Antibody Fv designs against a phospholipid:diacylglycerol acyltransferase

The target was a phospholipid:diacylglycerol acyltransferase from the Terrabacteria group, possibly a single domain.

Target sequence: MNCLVCSEQKHFYDQVRVRKEVFIIEQKVPIEEEYDVYDSDAIQFIVYDGEKPVGAARYRIVKKRGKIERVCILKEYRKKGVGRLLMNSMENHIKLHADVNELILNSQCTALDFYRRLGYQEFGDLFLDANIEHKSMKKLI

Starting heavy (HC) and light (LC) chains, each numbered sequentially: VH: QVQLQQSGAELVKPGASVKISCKASGVPFFLDAMNWVKQRPGKGLEWIGQIFPYAGITNYNGKFKGKATLTADKSSSTAYMQLSSLSSEDSAVYFCARKEFNILISGMDYWGQGTSVTVSS VL: DIQMTQTTSSLSASLGDRVTISCRASQDTESDLNWYQQKPDGTVKLLIYYDDKLHSGVPSRFSGSGSGTDYSLTISNLEQEDIATYFCQQKTYKPVTFGGGTKLEIK

In silico complex, binder last:
Amino acid sequence: MNCLVCSEQKHFYDQVRVRKEVFIIEQKVPIEEEYDVYDSDAIQFIVYDGEKPVGAARYRIVKKRGKIERVCILKEYRKKGVGRLLMNSMENHIKLHADVNELILNSQCTALDFYRRLGYQEFGDLFLDANIEHKSMKKLI
Amino acid sequence: QVQLQQSGAELVKPGASVKISCKASGVPFFLDAMNWVKQRPGKGLEWIGQIFPYAGITNYNGKFKGKATLTADKSSSTAYMQLSSLSSEDSAVYFCARKEFNILISGMDYWGQGTSVTVSS
Amino acid sequence: DIQMTQTTSSLSASLGDRVTISCRASQDTESDLNWYQQKPDGTVKLLIYYDDKLHSGVPSRFSGSGSGTDYSLTISNLEQEDIATYFCQQKTYKPVTFGGGTKLEIK
């Protein structure tokens, strides 16, 4: 398993494909909501198993905080440490490059325990995004 | 080494269409959006929209839907903007602009030289 | 749409002066306010991003400040090459919007 910051066309194409598979095909997110103007502001990440793209995410800077978004893993690769690898790689990149003290994300409610184990704490109320229940989470770094 | 080279000035008649090109060199063309910006004298800068070449995805300022059409040619590393049904309000300088790939900045740090479009009556 | 207002459209100053250019947003930009310089020849350059971060290669006499809806670009020790029009930009909310510009002249 290898997690990369996207640096060439193939990485970026594969990152978009993993997001399509998980969010658009599996979770039925409308295409116009999944791909947005913020992709240009973000640092894009891809996880490979050999040559197979299996995980993707991005982060960007919002209100002087690192906002982690679009975390997704192919169904057959879940619960195999891919999510932890992806999050650790992003957090390390943020610590080295982003000049921020806090991370934020909006977790699907089914993923709250995953982020809790990584040190994130819930805040705010439940809300819907693309008809899926979410909760905001944060972590000091 | 990053360059965005735009096509030359256009003098066109009302009701016509024009297509402006923006060729990228020294930067991976497919890895970030190409933005288009309009500048009329005294009106400042207006964002027209953007195209992500890697996925063929476009986002338009609603003000320019039906006016501007953004496309890209992967083989030539060139983005295009077509302006249709031209009127005097379309007389402006048009820029392409983008940010460097996968770097933590939020602005557009590379700009083309601008293409002047004049719609004569 | 978020309106970006630069109330001063033109400003004259002397070499060596400290100049401040203001920008007001119609709502909070969430700390993602950018500044651009457009030279008389039309060349556009990014100066400041994320409110106060200096873009690579920009002289340290440029600085950004502000938060929420009120932002400023400051040029200390004004030089001849600083003759330009300065634009603020927000891109937190779609559509991306720019201020009307402030033209800086040396008297």

All structures and outcomes came from computing and comparing predicted complexes, and none was measured.

The first design changed HC F to S at position 52, N to L at position 59 and S to R at position 106. The takeaway was that predicted binding deteriorated sharply. HC F52 had rested against target D39 and S40, whereas serine found no steady partner. HC L59 kept the contact with target V37, and HC R106 only grazed target I61. The pose shifted, and LC E30 lost its backbone hydrogen bond to target K63. Serine may have been too small or polar here, but no replacement was tested alone. The starting design remained the reference.

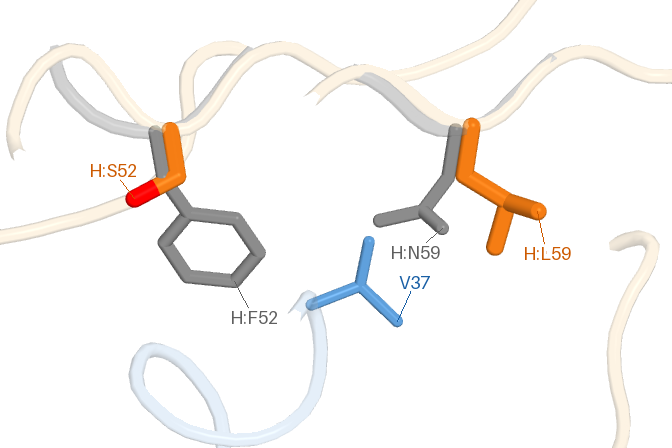
HC N to L at position 59 and F to S at position 52 near target V37, with the old binder laid onto the new pose (old side chains gray, new orange, target blue). Dashes in these pictures mark polar contacts in a single prediction; only those that persist from model to model count as bonds in the text.

The second design changed HC I to T at position 103 and LC E to D at position 30. Compared with the reference, it showed a large gain in predicted affinity. LC D30 traded the backbone hydrogen bond with target K63 for a salt bridge, while HC T103 remained at the fringe of the interface. Elsewhere, LC K94 gained a salt bridge with target D36. Better charge pairing was a plausible cause, though neither replacement could be credited alone. This design became the reference.

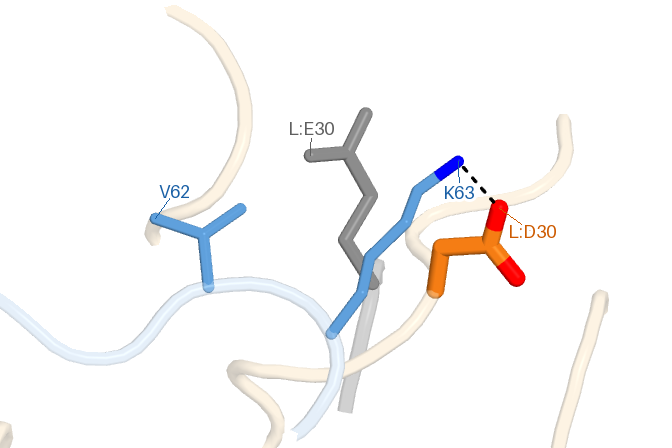
LC E to D at position 30, with target V62 and K63.

The third design changed HC A to D at position 55, LC K to P at position 91 and LC T to D at position 92. Upon these replacements, the complex was predicted to form far less readily. No reliable pose emerged, so the new contacts were unknown. LC K91 had made a salt bridge with target D41 and a hydrogen bond to target S40, and both LC positions had made backbone hydrogen bonds to target Y38. Removing a lysine and adding two acids may have repelled this acidic surface, and proline may have distorted the loop. The reference stood.

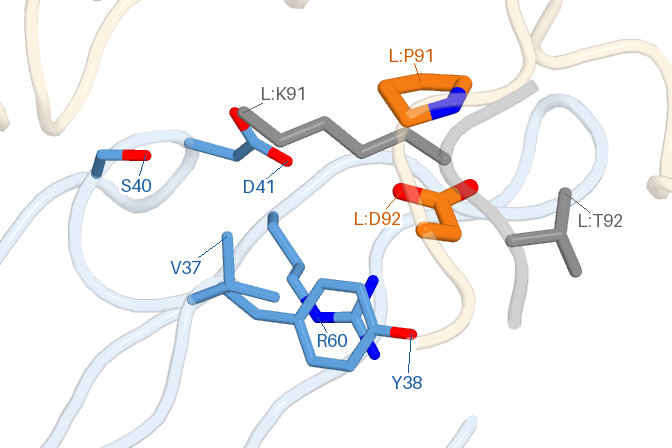
LC K to P at position 91 and T to D at position 92, laid onto the earlier pose near target Y38, S40 and D41.

The fourth design changed HC F to L at position 52. Here, predicted binding improved. Leucine only brushed target D39 and S40, where the ring had packed, and HC N59 took over from HC Q50 against target V37. The contacts did not clearly explain the gain, although a smaller hydrophobic side chain may have let its neighbors settle better. This design became the reference.

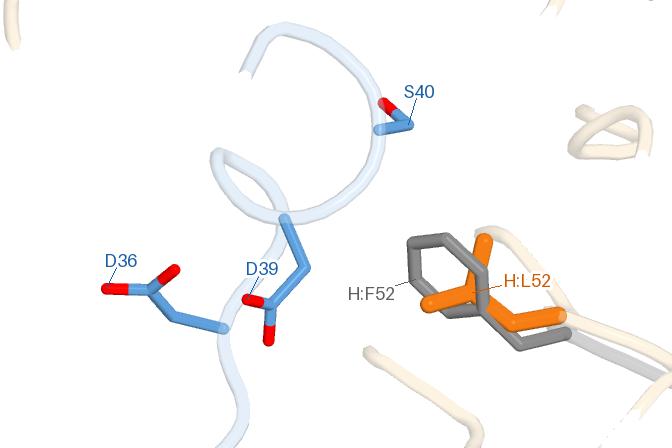
HC F to L at position 52, with target D36, D39 and S40.

The fifth design changed HC P to K at position 28, HC F to L at position 101 and LC P to T at position 95. Against the reference, it gained predicted affinity. HC L101 kept the contact with target F12 and added target S40. HC F30 spread onto target S7, E8 and F12, while HC L31 left target E8 and Q9. HC K28 had no steady contact, and LC T95 only skimmed target V37. Repacking around target F12 may have helped, but the replacements were not separated. All three entered the reference.

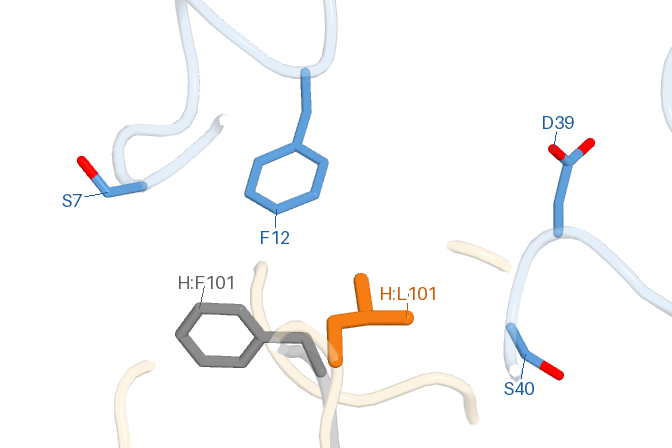
HC F to L at position 101, with target F12 and S40.

The sixth design changed HC L to H at position 101, LC Y to P at position 50 and LC K to R at position 53. The modelled complex formed about as readily. Histidine still met target F12 but not S40, proline lost the tyrosine's contact with target I61, and arginine, like lysine, hardly reached target D99. HC L31 regained target E8 and Q9 as HC F30 lost contacts, perhaps in compensation. The reference was kept.

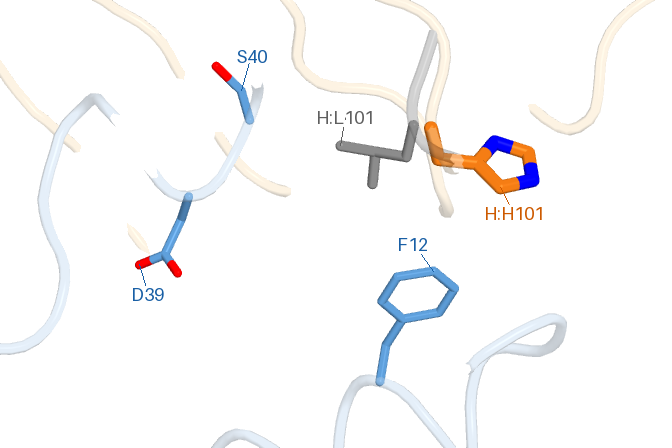
HC L to H at position 101, with target F12, D39 and S40.

The seventh design changed LC Y to E at position 50 and Y to F at position 93. The upshot was that predicted binding held steady. LC E50 still lay against target I61 and added a backbone hydrogen bond to target K64. LC F93 retained the packing against target D36 and Y38 and the backbone hydrogen bonds to target V37 and Y38, suggesting that the hydroxyl was dispensable. Neither replacement was kept.

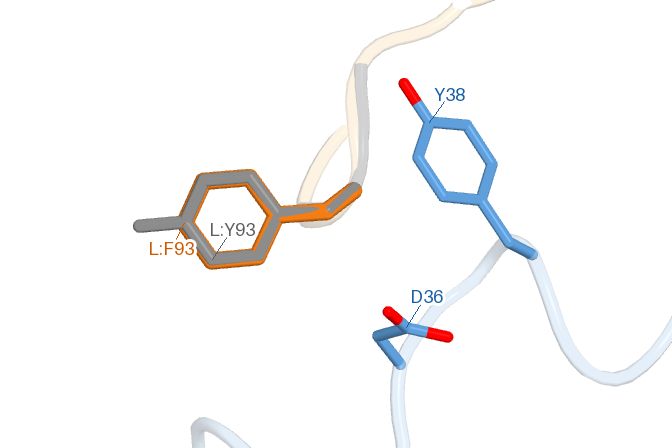
LC Y to F at position 93, with target D36 and Y38.

The eighth design changed HC N to M at position 102, LC S to V at position 31 and LC Y to I at position 93. Relative to the reference, computed affinity was essentially unchanged. Methionine exchanged a hydrogen bond to the target C6 backbone for packing against target C6, F12, I43 and Q44. LC V31 lost contact with target Y38, while LC I93 preserved the tyrosine's contacts. LC D51 replaced LC D28 in the salt bridge with target K63. These exchanges may have balanced out, and the reference stood.

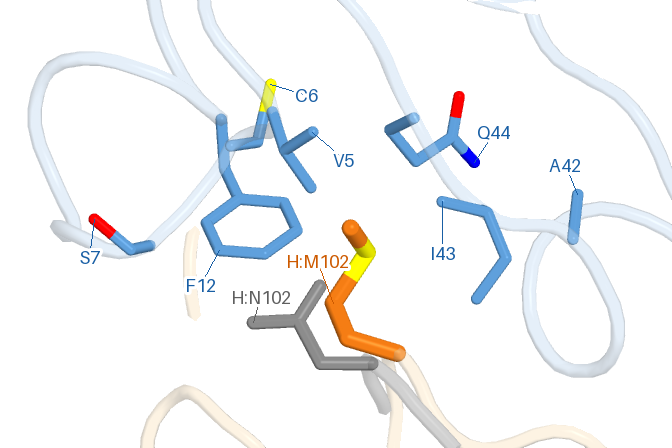
HC N to M at position 102, with target C6, F12, I43 and Q44.

The ninth design changed HC Q to N at position 50, LC D to Y at position 30 and LC V to K at position 96. The complex was predicted to form about as readily. In the current reference, LC D30 made salt bridges with target R60 and K67 but also sat near the like-charged target E69. Tyrosine gave up both attraction and repulsion, which may have partly cancelled. The shorter HC N50 lost a hydrogen bond to target S40, while LC K96 packed against target V37. The design was set aside.

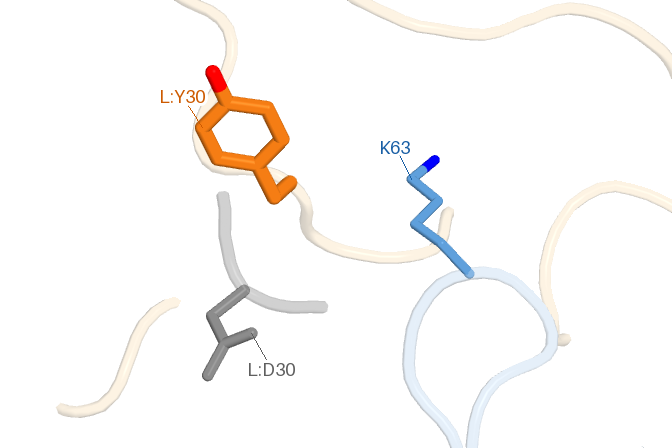
LC D to Y at position 30 near target K63, with the old binder laid onto the new pose.

The tenth design changed only HC N to M at position 102. The result was that predicted binding held steady. Methionine again replaced the hydrogen bond with broader packing, but HC L101 lost target F12 and HC L104 lost target Y59. The longer side chain seemed to gain contact at its neighbors' expense, and it was not kept.

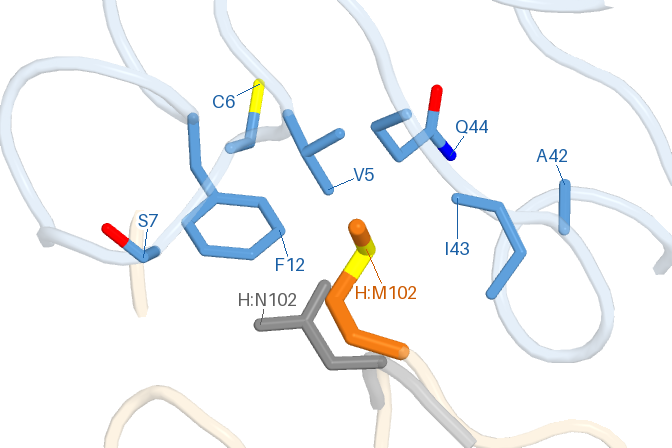
HC N to M at position 102, with target C6, F12, I43 and Q44.

The eleventh design changed HC F to L at position 30 and K to Q at position 99. Compared with the reference, it showed about the same predicted affinity. HC L30 kept target Q9 but lost S7, E8 and F12, and HC L31 picked up target S7 and E8. HC Q99 retained the hydrogen bond to the target S40 backbone and added others to target S40 and D41, so a neutral donor appeared adequate. The reference stayed.

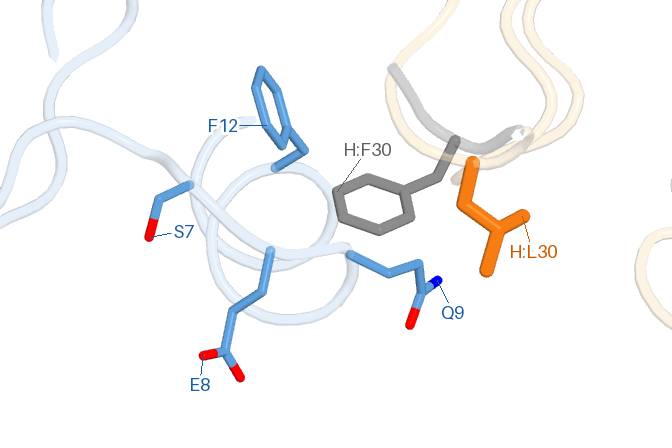
HC F to L at position 30, with target S7, E8, Q9 and F12.

The twelfth design changed HC Y to R at position 54. Upon this replacement, the modelled complex formed about as readily. Arginine preserved the packing against target F12 and added a hydrogen bond to the target D39 backbone. HC F30 meanwhile lost target S7, E8 and F12, possibly offsetting that bond. Tyrosine was retained.

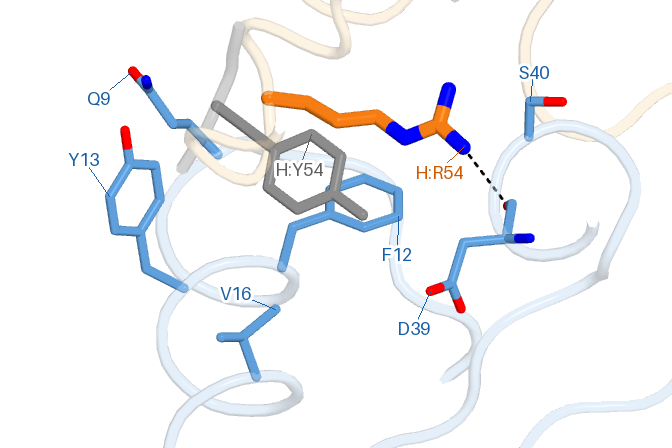
HC Y to R at position 54, with target F12 and D39.

The thirteenth design changed HC L to I at position 52, LC T to P at position 29 and LC Y to V at position 93. In short, predicted binding held steady. HC I52 lost the leucine's faint contacts, and LC P29 kept the backbone hydrogen bond to target K63. LC V93 lost contact with target D36 and a hydrogen bond to target Y38, but still paired with the target V37 backbone. The surviving backbone contacts may explain the tolerance. Nothing was carried forward.

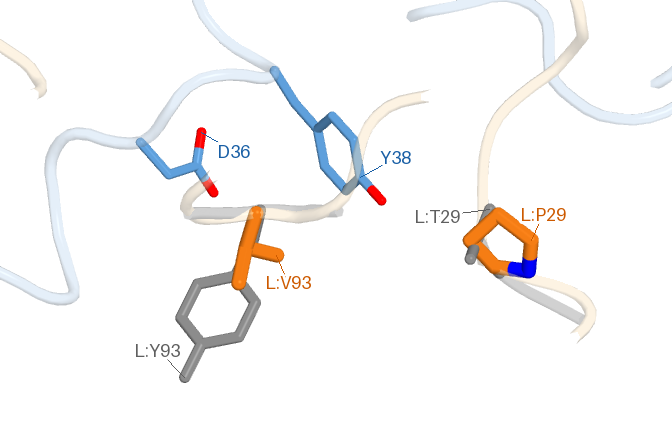
LC Y to V at position 93 and T to P at position 29, with target D36 and Y38.

The fourteenth design changed HC L to I at position 104. Its computed affinity roughly matched that of the reference. Both isomers nestled against target I43, H97 and A98, with isoleucine exchanging target Y59 for I61. This largely hydrophobic patch apparently accepted either shape, and leucine stayed.

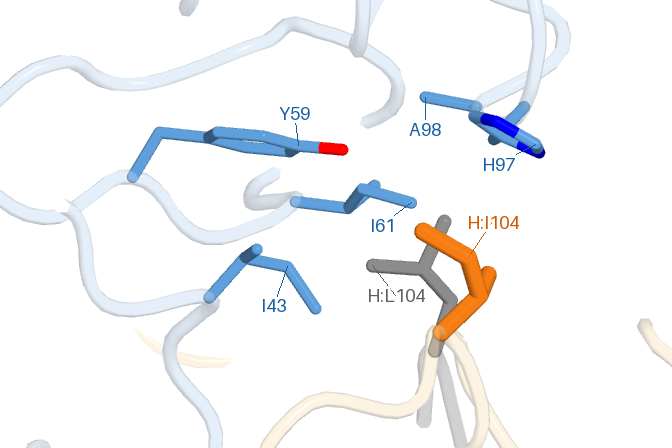
HC L to I at position 104, with target I43, Y59, I61, H97 and A98.

The fifteenth design changed HC L to G at position 31, HC N to L at position 102 and LC Y to S at position 93. The complex was expected to form about as readily. Glycine lost the contact with target F12, while HC L102 gave up the hydrogen bond to target C6 and covered target S7 and F12, perhaps compensating. LC S93 kept the tyrosine's contacts despite its size. The reference was unchanged.

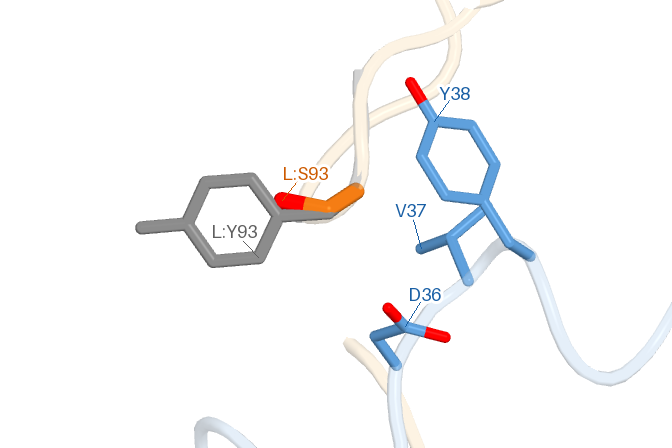
LC Y to S at position 93, with target D36, V37 and Y38.

The best design overall was the fifth, predicted to bind far better than the start and modelled with a confident interface. It carried HC K28, L52, L101 and T103, and LC D30 and T95.

Final sequences: VH: QVQLQQSGAELVKPGASVKISCKASGVKFFLDAMNWVKQRPGKGLEWIGQILPYAGITNYNGKFKGKATLTADKSSSTAYMQLSSLSSEDSAVYFCARKELNTLISGMDYWGQGTSVTVSS VL: DIQMTQTTSSLSASLGDRVTISCRASQDTDSDLNWYQQKPDGTVKLLIYYDDKLHSGVPSRFSGSGSGTDYSLTISNLEQEDIATYFCQQKTYKTVTFGGGTKLEIK

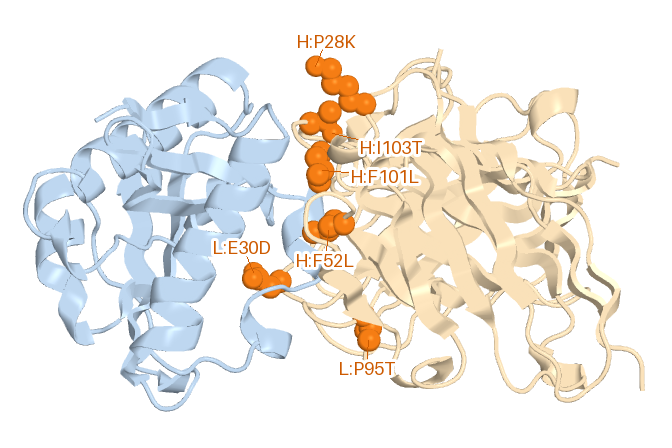
The final complex, with the target pale blue, the binder pale orange and side chains that differ from the start as orange spheres.

The predictions favored hydrophobic packing from the HC, with positions 30, 31, 54 and 101 gathered around target F12 and leucine or isoleucine at position 104 against target I43, H97 and A98. Leucine over phenylalanine at HC position 52 was the only gain traced to a single replacement. Hydrogen-bonding side chains at HC positions 50 and 99 met target S40.

From the LC, the predictions favored complementary charge: aspartates at positions 28, 30 and 52 facing target R60, K63, K64 and K67, and lysine at position 91 facing target D41. The charge at LC position 30 was dispensable in one combination. LC position 93 appeared to work mainly through its backbone and accepted aromatic, branched and small polar side chains.

Extra packing at HC position 102 brought no predicted benefit. The combinations to avoid were serine at HC position 52 with leucine at 59 and arginine at 106, and proline at LC position 91 with added acids at LC position 92 and HC position 55.